Mutating a minibinder against a hemerythrin-like protein

The target was a hemerythrin-like domain-containing protein from Bryobacterales.

Target sequence: MIDMIRPETLFGEQGDTLSRPLEHLKACHRRIEERLDTLERIAAHIDSDREEAVAALGRVFAFLDSSGALHTADEEESVFPRLTPRLERAEMSFVAGLEHDHTTAHQLYTELKKRAAEGDYGARFRGVIERLVAHYRKHIAKEDEVLDSLCREKLTPPELAEISQEMVARRHT

Starting binder sequence: SEVDAAAEALKELAQRGGSEEDRRQLIERVRAVAEILKRELTDDERILLKYMKKAAQREIRKIERAQ

In silico complex, binder last:
């Protein structure tokens, strides 16, 4: 249970992450990866341990609808617009591909929620989990390696401060 | 391509920044990109122009605030 007024809510789980926006983004990747691991366990146990698996699925949805959505907004509204003007052509195409990855992940996530809402936990449900997990892992690997490197090379300290301020504001709406 | 040229033009202007002439040129390029965005584009083309336009609009606001 998260207390209503705690510094960890403002700084994430590592206590300093919003003041260090690139470190915050990578820490969120680890939390998302934990939820991807949970999705795989849900798929493996949905038939044998239905009640527990459905409860775990609900907690994954709560995380992705909150922290996951904020993560995407941090990148698309704060990072990408500042990074893209500083990039060479091929690097711009890489970032455009990351935005496409976000769209694909959203489509798969929406389908997963639809299957769950309809009580459809069969082969299509498990197939959507498999595709979502594989897609997200590949996407996160690109961000951990290439996006992080580009941001550290190209973004200035004033730009990082602006990103941090926007990330804080986004969480206090 | 037309998308590539539009993105490069915005990139060059955003890096120059600061003058009233730069502001006028940025506004014109944002308008041109907005027209391209009305067309049928691939997802990659749309995303590239989307973020270049957002960056240019931020630079325009910075110049306006400095006035």
């Amino acid at each position: 249970m998260i207390d209503m007024i705690r510094p960890e809510t403002l700084f994430g789980e590592q206590g300093d992450t919003l003041s260090r926006p690139l470190e915050h983004l990578k820490a969120c990747h680890r939390r998302i990866e934990e939820r991807l691991d949970t999705l795989e366990r849900i798929a493996a146990h949905i038939d044998s341990d239905r009640e527990e698996a459905v409860a775990a699925l609900g907690r994954v949805f709560a995380f992705l609808d909150s922290s996951g959505a904020l993560h995407t907004a941090d990148e698309e509204e704060s990072v990408f617009p500042r990074l893209t003007p500083r990039l060479e052509r091929a690097e711009m195409s890489f970032v455009a591909g990351l935005e496409h990855d976000h769209t694909t992940a959203h489509q798969l996530y929406t389908e997963l929620k639809k299957r769950a809402a309809e009580g459809d936990y069969g082969a299509r449900f498990r197939g959507v989990i498999e595709r979502l997990v594989a897609h997200y892992r590949k996407h996160i690997a690109k961000e951990d390696e290439v996006l992080d490197s580009l941001c550290r090379e190209k973004l200035t300290p004033p730009e990082l401060a602006e990103i941090s301020q926007e990330m804080v504001a986004r969480r206090h709406t | 391509s037309e998308v590539d040229a539009a993105a490069e033009a915005l990139k060059e202007l955003a890096q120059r920044g600061g003058s009233e002439e730069d502001r006028r040129q940025l506004i014109e390029r944002v308008r041109a990109v907005a027209e391209i965005l009305k067309r049928e584009l691939t997802d990659d083309e749309r995303i590239l122009l989307k973020y270049m336009k957002k960056a240019a609009q931020r630079e325009i606001r910075k110049i306006e605030r400095a006035q």

All structures and effects on binding were computed from a model's assessment of the interface, and none was measured.

The first design made the mutation L48->E in helix 3 of the binder, a predicted loss against the starting sequence, which remained the baseline. L48 had rested against target M92, and the mutant could not be docked reliably. A carboxylate is probably a poor partner for that nonpolar side chain.

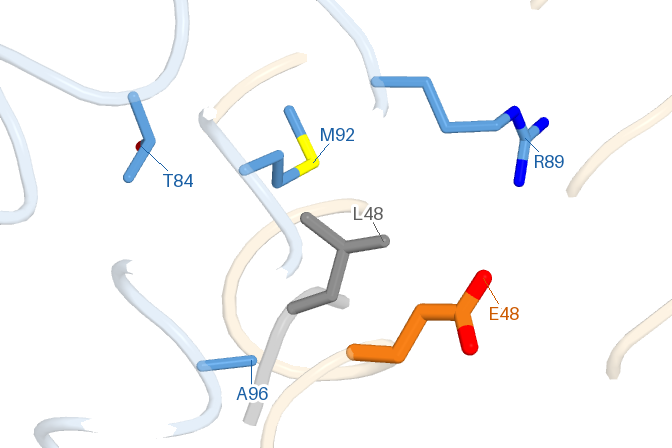
L48->E near target R89 and M92, with the old side chain gray, the new one orange and target residues blue. Each close-up shows one of several predicted models, with close polar atoms joined by dashes; the text goes by what most predictions agree on, which may be fewer bonds.

Combining L48->E with Q15->E, I47->V and M52->H was also predicted to impair binding. In the baseline, Q15 in helix 1 hydrogen-bonded to the backbone of target P85, I47 lay against target A96, E99 and H100, and M52 met target T84, P85 and M92. No dependable complex emerged, and L48->E alone may have accounted for that.

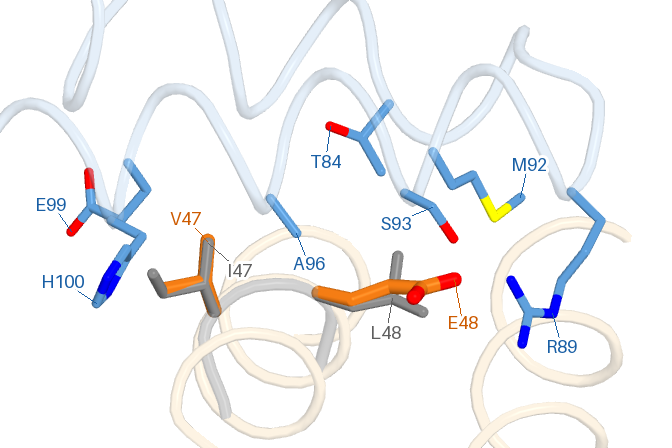
I47->V and L48->E, overlaid on the baseline pose near target M92, A96 and H100.

Predicted affinity was lower with I47->R, L48->I, K54->S and A55->S, all in helix 3. Serine could not preserve the salt bridge from K54 to target E77, and two nonpolar contact residues became polar. With the binding mode uncertain, no single cause stood out.

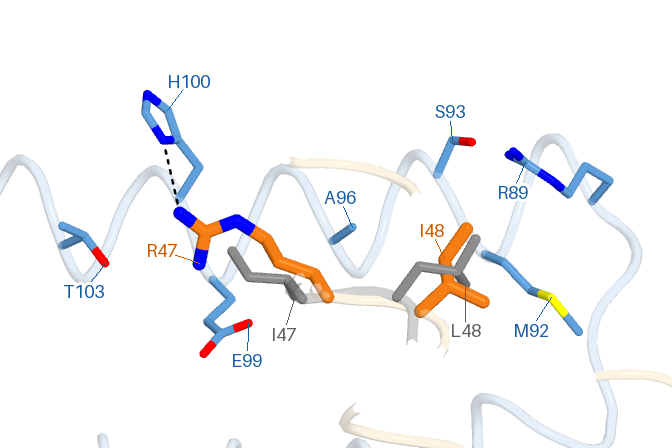
I47->R and L48->I beside target M92, A96, E99 and H100.

The pair L48->I and Y51->M gave a predicted loss. Y51 had contacted target E76, F80, P81, T84 and E99, hydrogen-bonding to the last. Methionine lacks both ring and hydroxyl, a plausible cost, although the mutant's placement was unreliable and isoleucine may have contributed.

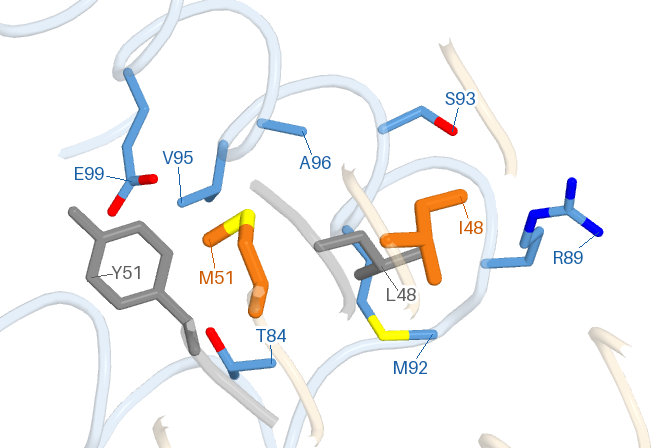
Y51->M and L48->I with target T84, M92 and E99.

Together, D4->S and K54->V were predicted to be deleterious. Binder D4, in helix 1, had formed a salt bridge with target R89, as K54 had with target E77. Removing both charges may explain why the model found no convincing complex.

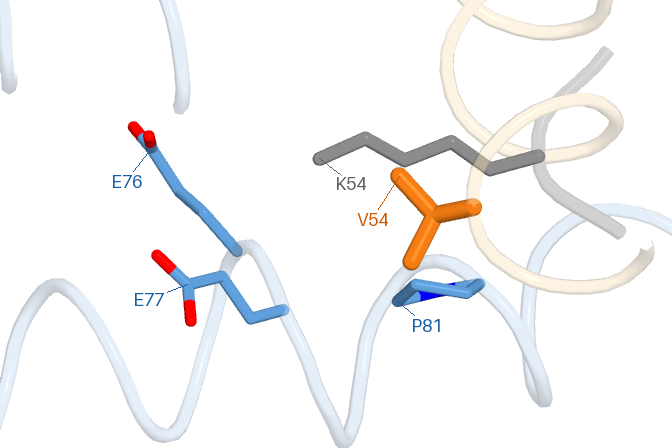
K54->V near target E76, E77 and P81.

Y51->R alone lowered predicted affinity and left the pose uncertain. Arginine could in principle pair with target E76 or E99, but it probably replaced the ring poorly against target F80 and P81.

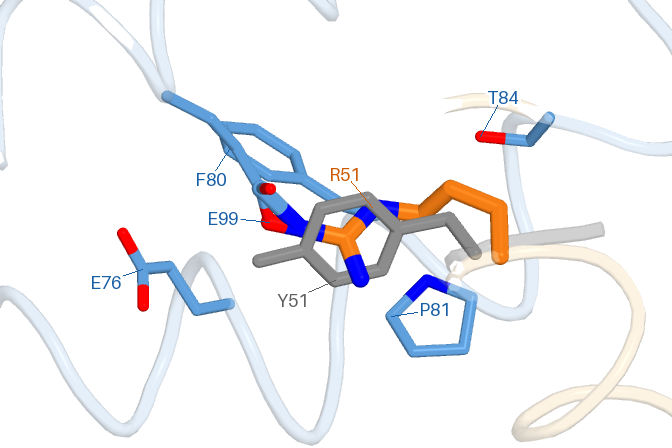
Y51->R among target E76, F80, P81 and E99.

Y51->V was likewise predicted to impair binding, again without a trustworthy pose. Valine is nonpolar but short, which suggested that this position needed the reach or hydroxyl of tyrosine as well as hydrophobicity.

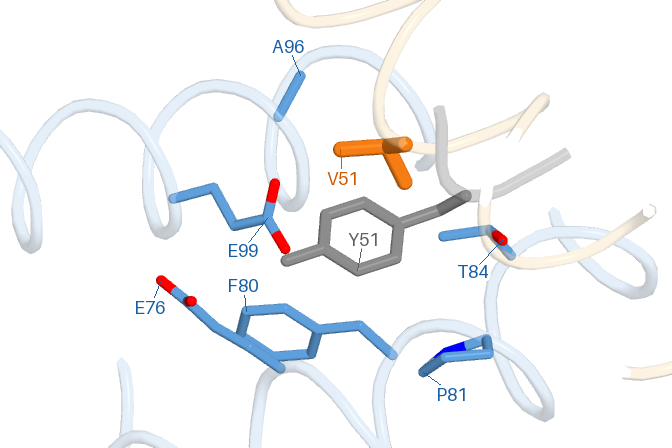
Y51->V among target F80, P81, T84 and E99.

Farther along helix 3, R58->Y produced a predicted loss. R58 had leaned on target P81 and R82, despite the latter's like charge. Tyrosine removed that charge conflict, yet the binder could not be placed securely, so the contacts did not explain the result.

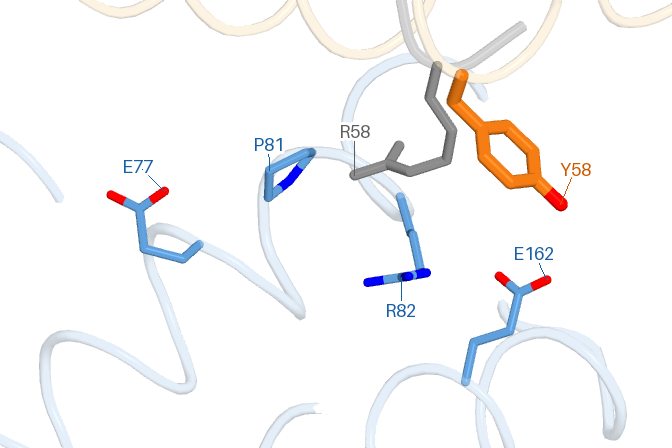
R58->Y, overlaid on the baseline pose near target E77, P81 and R82.

A design with D4->E, E8->M, A14->L and R58->E had lower predicted affinity. Binder E8 and A14 had only grazed target R89 and P85, respectively. E58 might have attracted target R82, but could also have been repelled by target E77, and no reliable structure settled the matter.

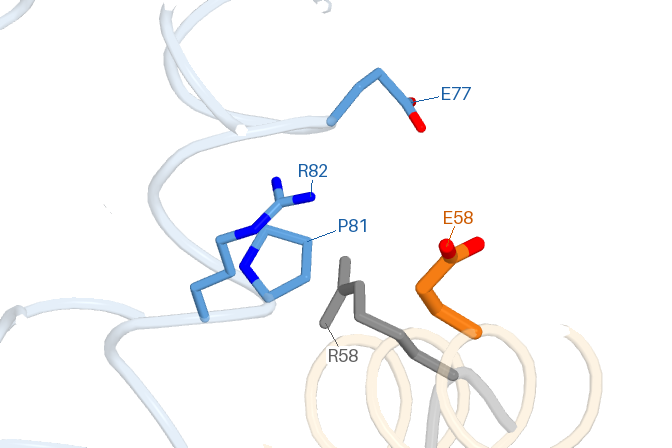
R58->E beside target E77, P81 and R82.

L48->R was predicted to be deleterious and gave no well-defined complex. Both charges had now fared worse than leucine, consistent with a need for nonpolar contact with target M92.

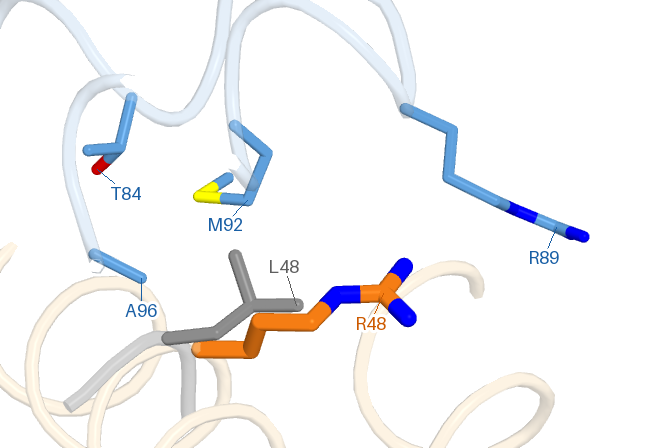
L48->R near target R89, M92 and A96.

K50->V, in helix 3, brought a large predicted gain and became the baseline. K50 had formed a salt bridge with target E99, whereas V50 made no persistent contact. The binder shifted: Y51 gained a hydrogen bond to target T84, L48 reached target R89, and Q15 settled against target P85. Meanwhile Y51 left target E76 and P81, and I47 left target E99. The benefit was probably indirect, with the replacement of lysine permitting a better overall fit.

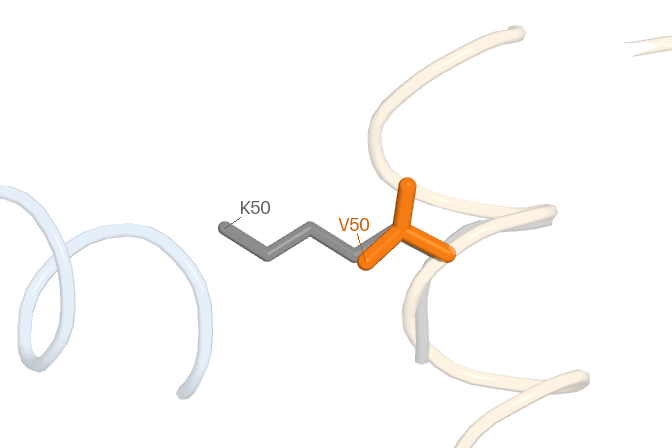
K50->V, with the old binder overlaid on the new pose and no target residue close enough to draw.

On this baseline, Y51->F with K54->R caused a large predicted loss. F51 still lay against target V95, A96 and E99 and added F80, but lost the hydrogen bond to target T84. R54 formed a salt bridge with target E99, which K54 had only brushed. The missing hydroxyl was a likely cause, though the two mutations were not separated.

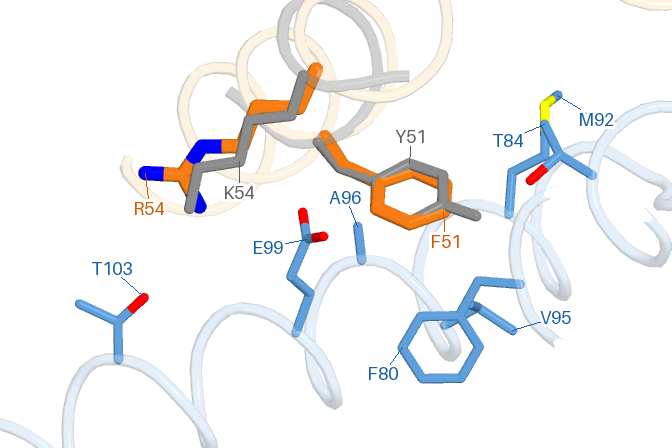
Y51->F and K54->R with target F80, T84, V95 and E99.

Predicted affinity fell sharply with V3->L, I47->L, L48->E and M52->H, and the pose became uncertain. Binder L48 and M52 had both touched target M92, so making them polar probably disrupted a hydrophobic patch, in line with the earlier result for L48->E.

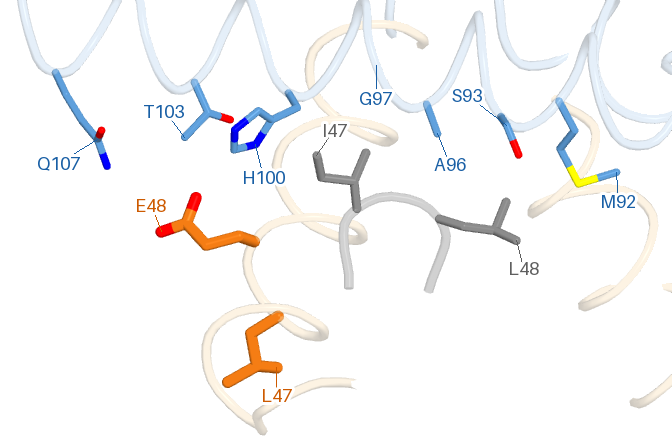
I47->L and L48->E, overlaid on the baseline pose near target M92, A96 and H100.

Q15->A with M52->I was predicted to improve binding, and both were carried forward. A15 gave up the hydrogen bond to the backbone of target P85, while I52 lost target T84 and only skimmed target M92. However, binder L10, A14 and Y51 gained contacts with target T84, P85 and M92, respectively. Shorter side chains may have let their neighbours approach, though neither mutation could be credited alone.

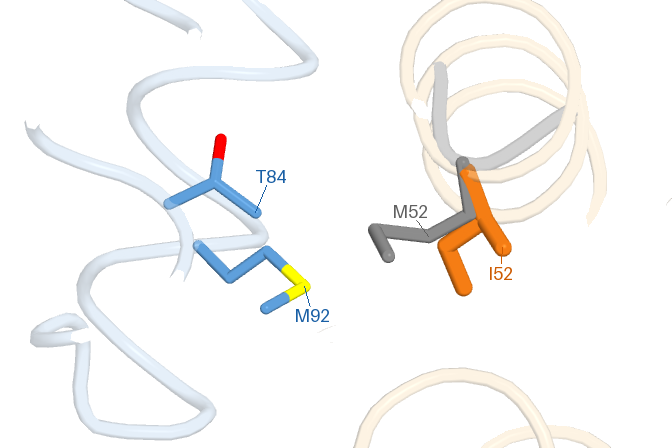
M52->I beside target T84 and M92.

Introducing R58->K and E59->W in helix 3 led to a predicted loss. By now R58 formed salt bridges with target E76, E77 and E99 and a hydrogen bond to the E76 backbone. Lysine kept the hydrogen bond but bridged only to E99, suggesting that arginine's broad charged group suited this acidic cluster better. W59 lost the slight contact of E59 with target P81 and may also have mattered.

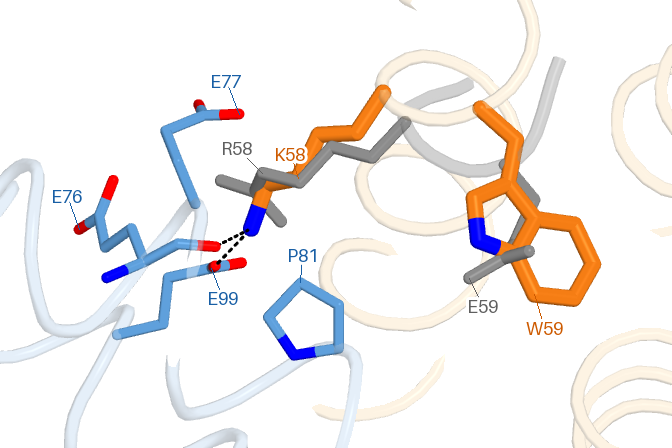
R58->K and E59->W with target E76, E77, P81 and E99.

E35->R in helix 2 and D44->E in helix 3 were predicted to be neutral together and were not retained. Neither position engaged the target consistently, before or after mutation.

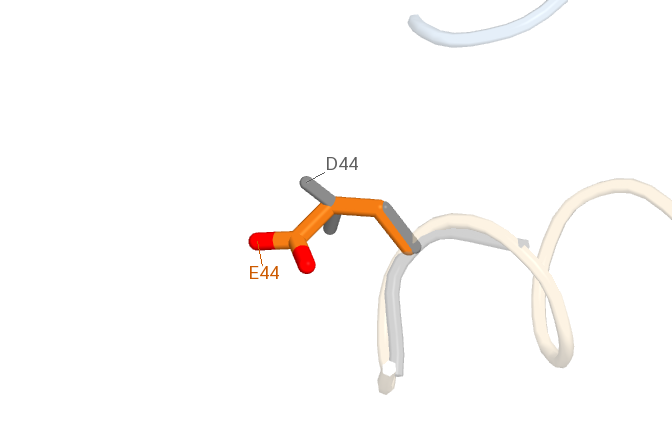
D44->E, with no target residue near enough to be shown.

Predicted affinity was higher with R29->L, E35->R, E59->K and Q67->R, which all entered the baseline. The new side chains, in helix 2, helix 3 and the terminal loop, made no lasting target contact. Elsewhere, binder L10 gained contact with target M92 as K11 lost it, A14 reached target T84, and K62 approached the like charge of target R82. A more positive binder might complement the acidic parts of the site, but direct contacts did not explain the gain.

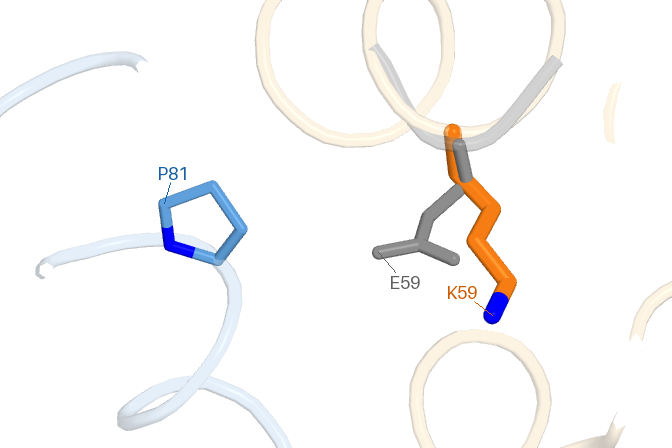
E59->K near target P81.

V3->W with A14->E, both in helix 1, left predicted affinity about the same, and the baseline stood. W3 lost a marginal contact with target R89, while E14 kept target T84 and P85 and added P81. Binder A7 and K11 replaced L10 against target M92, and K11 also met target T84. These exchanges apparently balanced out.

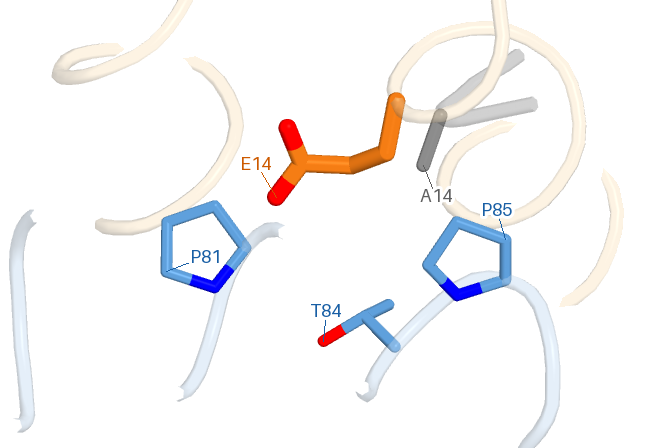
A14->E beside target P81, T84 and P85.

The best design therefore carried Q15->A, R29->L, E35->R, K50->V, M52->I, E59->K and Q67->R, and its predicted binding was far better than that of the start.

Final binder sequence: SEVDAAAEALKELAARGGSEEDRRQLIELVRAVARILKRELTDDERILLVYIKKAAQRKIRKIERAR

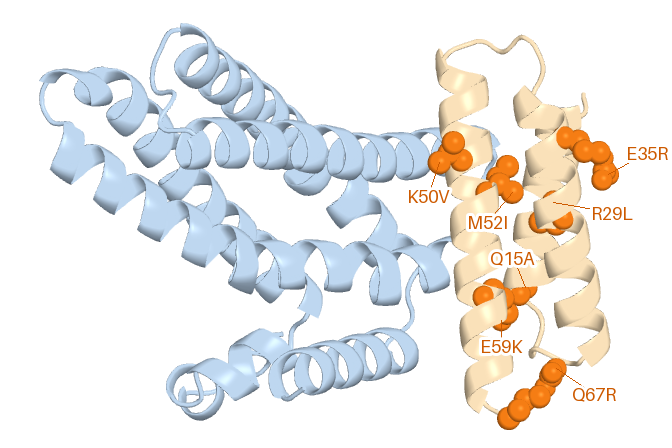
The whole final complex, with the target pale blue, the binder pale orange and side chains that differ from the start as orange spheres.

Against this target, the predictions favored a hydrophobic core on binder helix 3: I47 against target A96 and H100, L48 against target R89 and M92, and Y51 against target M92, V95, A96 and E99, with a hydrogen bond to target T84. From helix 1, L10, K11 and A14 covered target T84, P85 and M92, and K11 hydrogen-bonded to the backbone of target L87. Complementary charges flanked this core, with aspartate at binder position 4 facing target R89 and arginine at position 58 facing target E76 and E99.

The predictions also favored valine over lysine at binder position 50, and alanine at 15 together with isoleucine at 52, even at the cost of a salt bridge and a hydrogen bond. They disfavored either charge at position 48, and every tested design that replaced Y51 or R58.